Student: What surface of the target does this minibinder cover?

Tutor: The target is Minus agglutinin from Cystobacterineae. The binder covers an exposed strand edge and the neighboring strands and loops, a largely nonpolar patch bordered by charged side chains.

Student: Here is the target: MDVLVDGKHFDALQVGVRVLWEIKTDQFDTYSLFLQNQVANDEAEELREERDIATACGYGFVVGVSSAAHRAALLQREPRLTIVVTGCER

And the starting binder: SRRERNVRFAKRVGRKYLKETEEKSVRAALKRLLRALDEGKVSFTVTPDGDYLIVRVGDFFYVIPLA

This is the structural model for those sequences.
Amino acid sequence: MDVLVDGKHFDALQVGVRVLWEIKTDQFDTYSLFLQNQVANDEAEELREERDIATACGYGFVVGVSSAAHRAALLQREPRLTIVVTGCER
Amino acid sequence: SRRERNVRFAKRVGRKYLKETEEKSVRAALKRLLRALDEGKVSFTVTPDGDYLIVRVGDFFYVIPLA
């Protein structure tokens, strides 16, 4: 179940304002450094594209992650993302 | 209880936004939230910074600002 914006599916919706979220629930800080680098690189590229779609359609865009380490890794690659540590895990 | 307060709060905000939103996919998502709240098929998480209540319904999330 998701929200569709301009052909893109988002897995979270902020209630009361036009803000879409992408919430990552993986336990990033348990991954090897190699896997962390691969995941952070792939996710940063994907999230940048999602932000561009959301903002082009008049939505704000926020990323939710389960740990501060995950937030730091993404911001290192895409410092303009808005990222909140949610504490949500699988 | 805190769960009961969270349910009442999420219902109030969900109903309010449903009245204000015309986009079909957003309206459908809000109706799913309200149904899930009525059925008790939700889990709640407050973010560590205290700024958001996150309501999980299946594989989807609803984010409700607390301030």

How should I read the mutants?

Tutor: Each is built on the incumbent, the best design so far, and compared with it. Substitutions are always in the binder. All structures and binding effects are computed, not measured, and may be mistaken.

Student: What do P48A and F61R do?

Tutor: They are predicted to be harmful, and the mutant has no reliable placement. Pro48, in a loop, rests on target Val85 and Thr86. Phe61, in the third strand, lies against target Ala12 and Ile23, nonpolar neighbors that probably suit a charged arginine poorly.

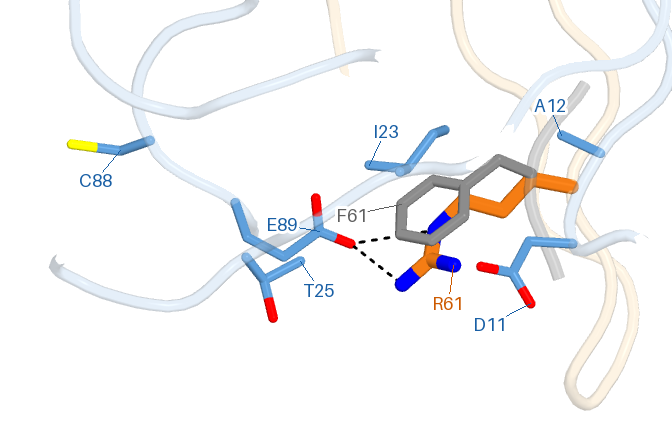
F61R near target Ala12 and Ile23, with the old side chain gray, the new one orange and target residues blue. These views use one predicted model apiece and draw its polar contacts as dashes; the description keeps to bonds found in a majority of the models.

Student: What about V26I with I64F?

Tutor: This pair is predicted to improve binding and becomes the incumbent. In the second helix, the longer Ile26 settles against target Leu13, which valine only grazed. In the third strand, Phe64 keeps isoleucine's contact with target Val15. Either may cover nonpolar surface better.

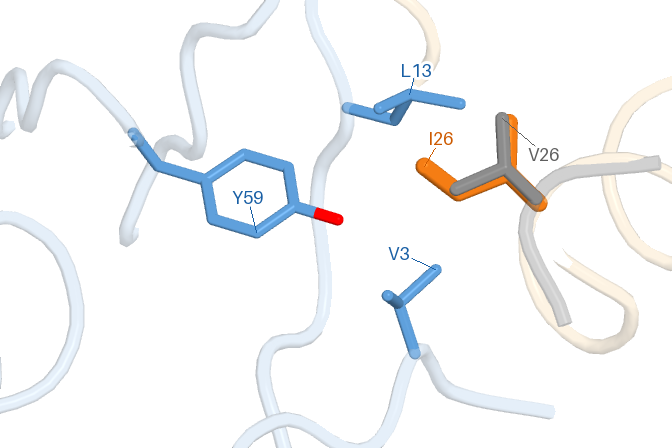
V26I beside target Val3, Leu13 and Tyr59.

Student: And Y17R with P48V?

Tutor: By the model, that mutant is far less likely to bind, and its position is uncertain. Tyr17, in the first helix, lies over target Val15, Gly16 and Val17 and hydrogen-bonds to the Val17 backbone. Flexible arginine may replace that ring poorly, though the loop also loses Pro48.

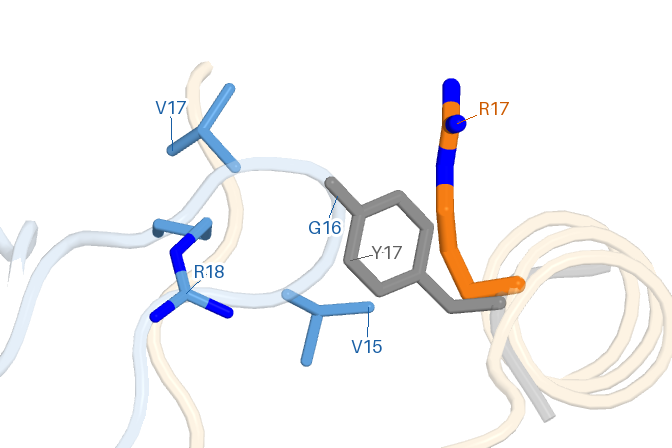
Y17R beside target Val15, Gly16 and Val17.

Student: How do T45N and F64M fare?

Tutor: They are predicted to impair binding. Asn45, in the first strand, stays against target Cys88 and adds a hydrogen bond to the target's Thr86 backbone, while Met64 still meets target Val15. The contacts don't explain the decline.

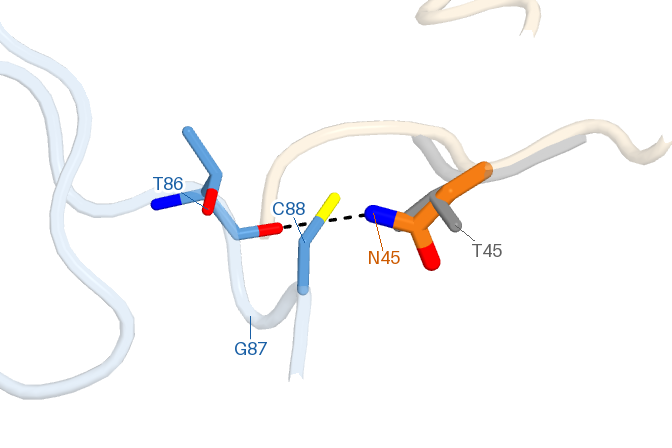
T45N near target Thr86, Gly87 and Cys88.

Student: Suppose we take E23D and F61M.

Tutor: The predicted effect is harmful. Glu23, in a loop, forms a salt bridge with target Arg18 and a hydrogen bond with target Tyr59; the shorter aspartate loses both. Met61 keeps the backbone bonds to target Asp11 and Leu13 but leaves Ala12, and binder Ile54 slips off target Ile23.

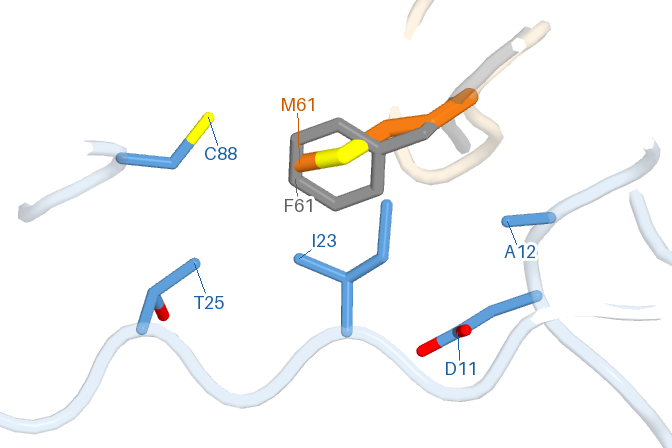
F61M near target Ala12 and Ile23.

Student: What happens with Y17L and E23K?

Tutor: Binding is predicted to be greatly impaired, with no dependable arrangement of the complex. Leucine lacks tyrosine's ring and hydroxyl, and lysine puts a positive charge where the binder faced target Arg18. Either could be responsible.

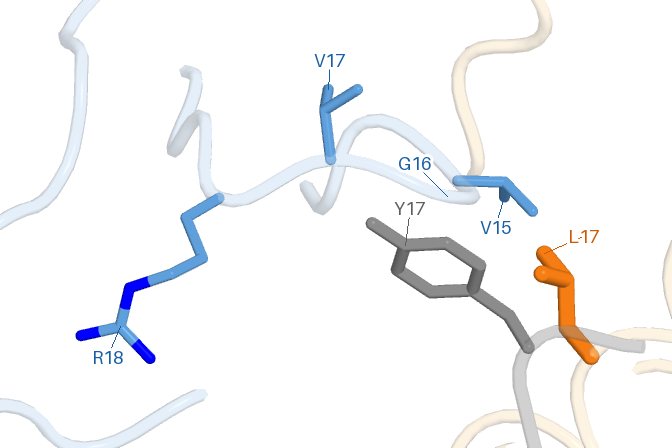
Y17L near target Val15, Val17 and Arg18.

Student: And T47M with F61W?

Tutor: The model makes this mutant less likely to bind. Yet Met47, in a loop, adds target Val84 to its Thr86 contact, and Trp61 spreads beyond target Ala12 and Ile23 to Asp11, Thr25 and Arg90. Touching more surface need not mean fitting it better.

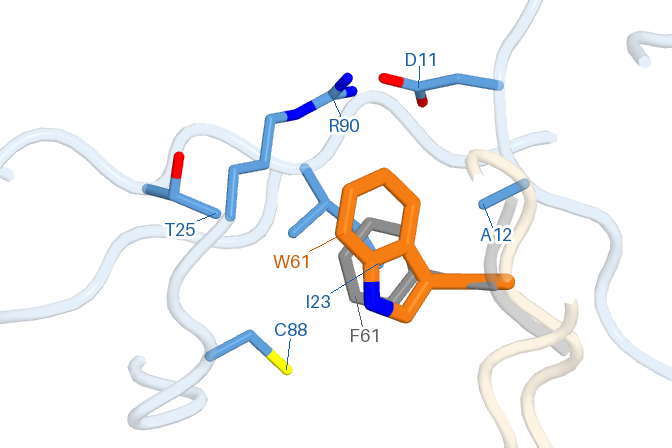
F61W among target Asp11, Ala12, Ile23, Thr25 and Arg90.

Student: What of I26K and A29W?

Tutor: They are predicted to be very harmful, and the binder finds no convincing position. In the second helix, lysine replaces a nonpolar partner for target Leu13 with a charged one. Tryptophan may be too bulky where Ala29 just brushes target Val3 and Leu13.

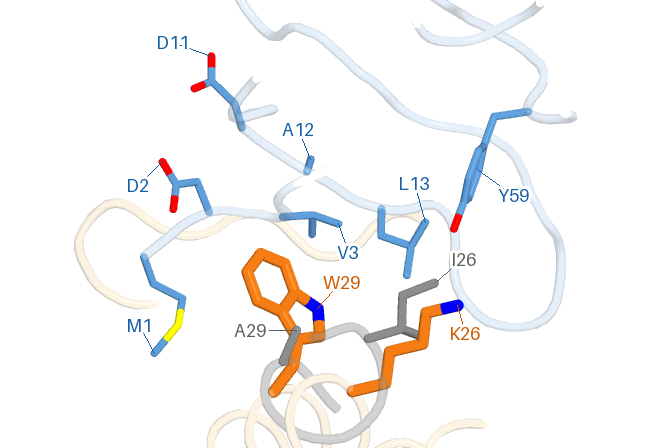
I26K and A29W near target Val3 and Leu13.

Student: How about L30V with R32Q?

Tutor: This mutant is much more likely to bind, by the model, and becomes the incumbent. Both sit in the second helix. Val30 gives up leucine's contact with target Val15, while Gln32 stays against target Met1. The contacts show no obvious gain, but a neutral side chain may suit the target's amino terminus better than a positive one.

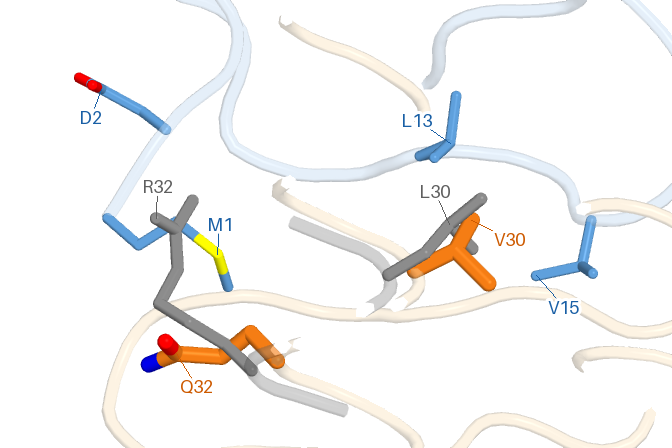
L30V and R32Q near target Met1 and Val15.

Student: What do V13A and Y62M give?

Tutor: A large predicted impairment of binding. Position 13, in the first helix, skims target Val15 either way. In the third strand, Met62 keeps tyrosine's contact with target Val15 and adds Leu13, but binder Tyr17 loses its side-chain packing with target Val17. The ring at 62 may brace its neighbors.

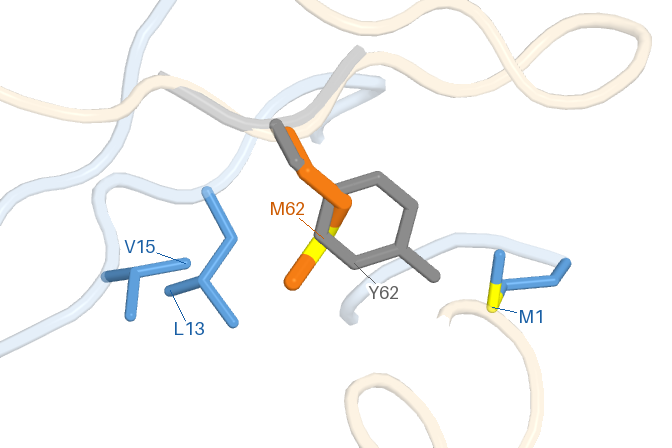
Y62M near target Met1, Leu13 and Val15.

Student: And Y17L together with F64M?

Tutor: That is predicted to be very harmful, leaving the binding mode unresolved. Both remove rings from target Val15. The earlier mutant carrying Met64 still docked, so suspicion falls more on the loss of Tyr17.

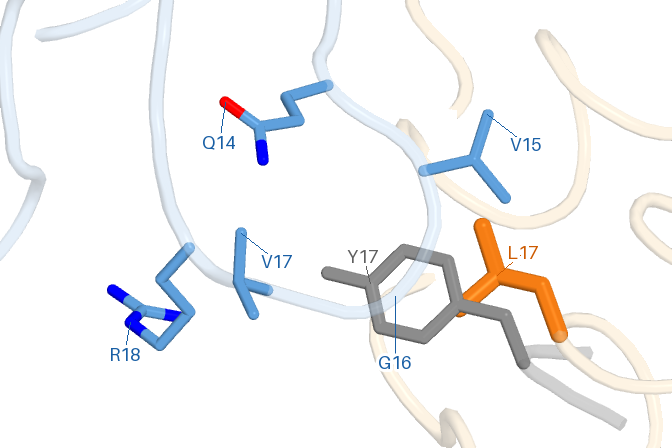
Y17L beside target Val15, Gly16 and Val17.

Student: What about Y17F with F61L?

Tutor: The model finds binding far less likely. Phe17 still covers the same target loop but has no hydroxyl to bond with the Val17 backbone, which may matter greatly. Leu61 keeps phenylalanine's partners, though other binder residues release target Ile23, Val85 and Cys88, so the cause may be shared.

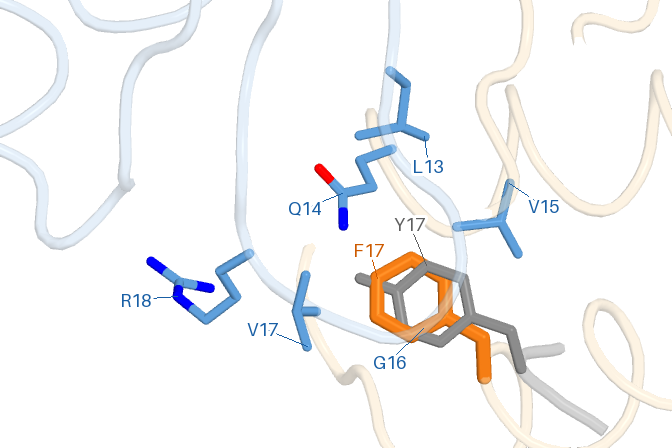
Y17F near target Val15, Gly16 and Val17.

Student: Where do D49E and Y62Q lead?

Tutor: They are predicted to impair binding severely. The loop loses only Asp49's faint touch on target Val84. Polar Gln62 leaves target Val15 for Met1, and binder Tyr17, Ile54 and Phe60 each lose a contact, again suggesting that the ring supports the wider interface.

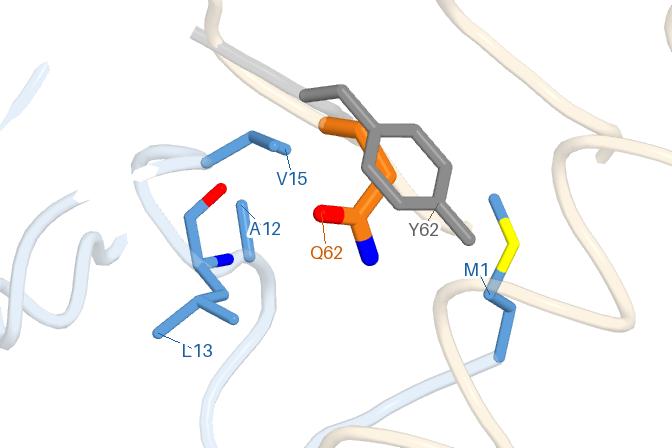
Y62Q near target Met1 and Val15.

Student: And E23D with Q32R?

Tutor: This combination is predicted to be harmful. Asp23 keeps the hydrogen bond to target Tyr59 but loses the Arg18 salt bridge. Arg32 touches target Met1 as glutamine did, while restoring the positive charge. This mutant alone cannot separate the two.

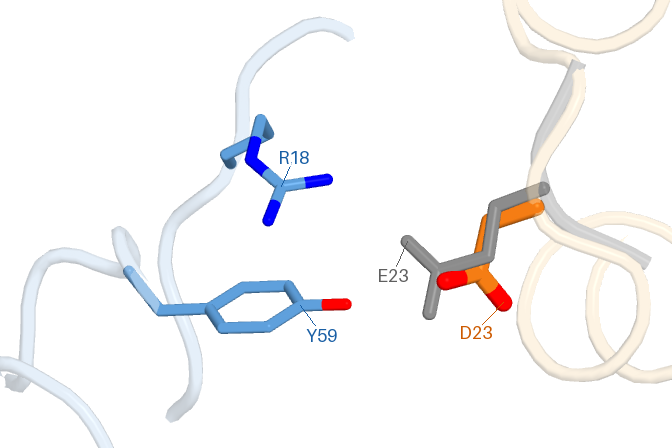
E23D near target Arg18 and Tyr59.

Student: What do F60Q and Y62S do?

Tutor: Predicted binding is badly impaired. Phe60, in the third strand, spans target Met1 through Val3 and Asp11 through Leu13; glutamine retains only Met1. Ser62 trades target Val15 for a hydrogen bond to the Met1 backbone, and binder Tyr17 loses its hydrogen bond. New polar contacts apparently cannot replace these rings.

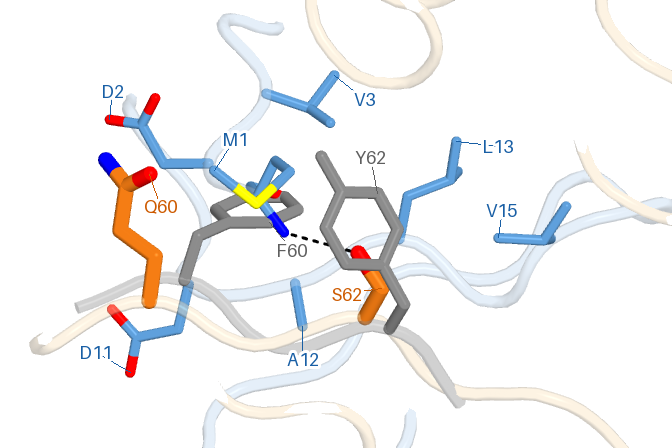
F60Q and Y62S near target Met1, Val3, Leu13 and Val15.

Student: How do Y62F and P65L compare?

Tutor: They are predicted to be helpful, giving a new incumbent. Phe62 keeps target Val15 and adds Met1, which binder Val57 now meets too. Further along the strand, Leu65 only grazes target Gln14, where proline sat closely. A ring without a hydroxyl may suit the nonpolar patch, though leucine could also contribute.

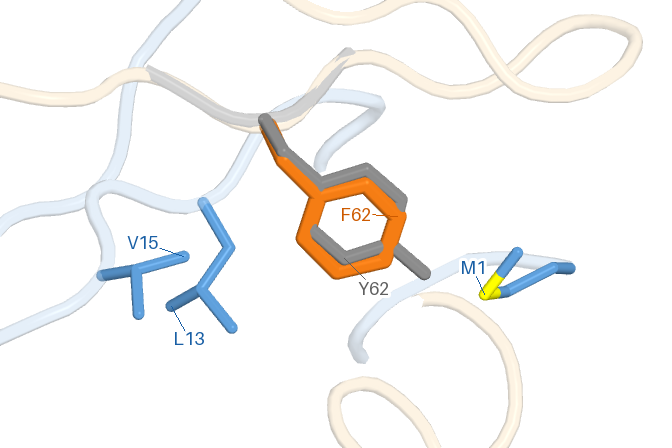
Y62F beside target Met1, Leu13 and Val15.

Student: What about V13I and K41R?

Tutor: The pair is predicted to be harmless, with no clear gain, so the incumbent stays. The larger Ile13 makes firmer contact with target Val15. Position 41, in a loop, has no lasting target contact with either side chain.

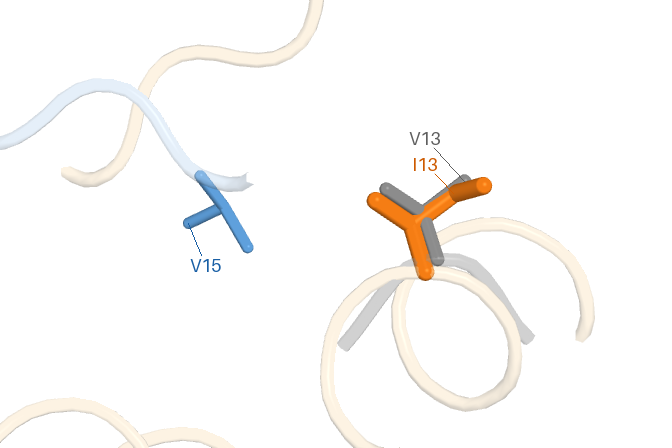
V13I beside target Val15.

Student: And G14S with E23D?

Tutor: By the model, binding is about equally likely, and neither is carried forward. Ser14, in the first helix, brushes target Val15 as glycine did. Asp23 loses its bonds to target Arg18 and Tyr59, so these seem dispensable here. That shifts suspicion to its earlier companions, F61M and Q32R.

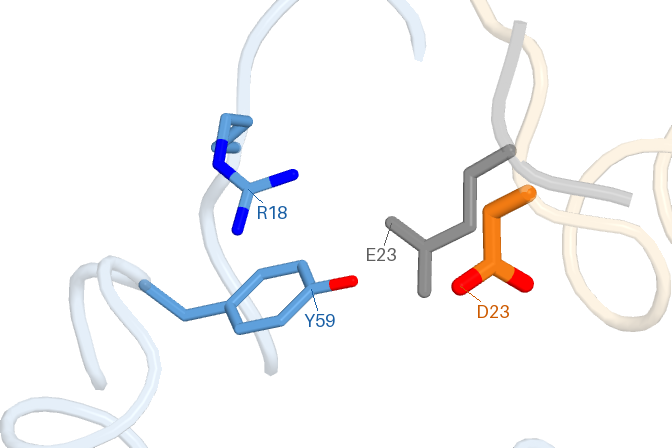
E23D beside target Arg18 and Tyr59.

Student: What happens with G14S and Q32R?

Tutor: This mutant is predicted to be far less likely to bind and cannot be placed reliably. Since Ser14 was tolerated alongside Asp23, arginine near target Met1 is the likelier cause. That fits every mutant at position 32, although none changes it alone.

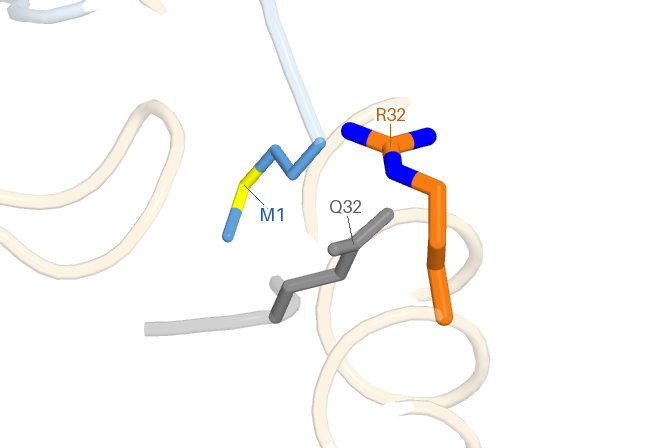
Q32R near target Met1, with the mutant overlaid on the incumbent's pose.

Student: Which design is best overall?

Tutor: The one carrying V26I, I64F, L30V, R32Q, Y62F and P65L. It is predicted to be far more likely to bind than the start, and its modelled interface is confident.

Its sequence is: SRRERNVRFAKRVGRKYLKETEEKSIRAAVKQLLRALDEGKVSFTVTPDGDYLIVRVGDFFFVFLLA

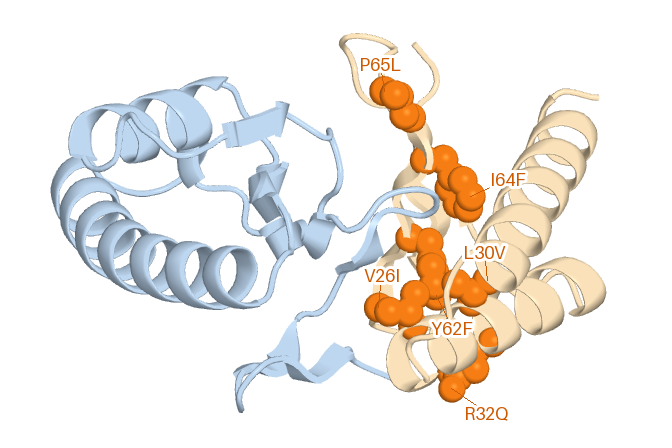
The final complex, with the target pale blue, the binder pale orange and side chains that differ from the start as orange spheres.

Student: So what does this target want from a binder?

Tutor: The predictions favor an edge strand whose backbone pairs with target Asp11, Leu13 and Val15 through binder Phe61 and Val63. Around it they favor rings: Phe60 across target Met1 to Leu13, Phe61 against Ala12 and Ile23, Phe62 over Met1 and Val15, and Phe64 on Val15. Binder Tyr17 supplies both a ring and a hydrogen bond to the target's Val17 backbone.

The best design also puts Ile26 against target Leu13 and neutral Gln32 by target Met1. Binder Thr45, Thr47, Pro48, Tyr52 and Ile54 cover target Trp21, Ile23, Val84, Thr86 and Cys88, while the Glu23 salt bridge appears optional.

Because the substitutions come in pairs, individual credit remains an inference. Still, the predictions argue against arginine at 32, against charge or excess bulk facing the nonpolar patch, and against replacing Tyr17 or the rings at 60 to 62 with flexible or polar side chains.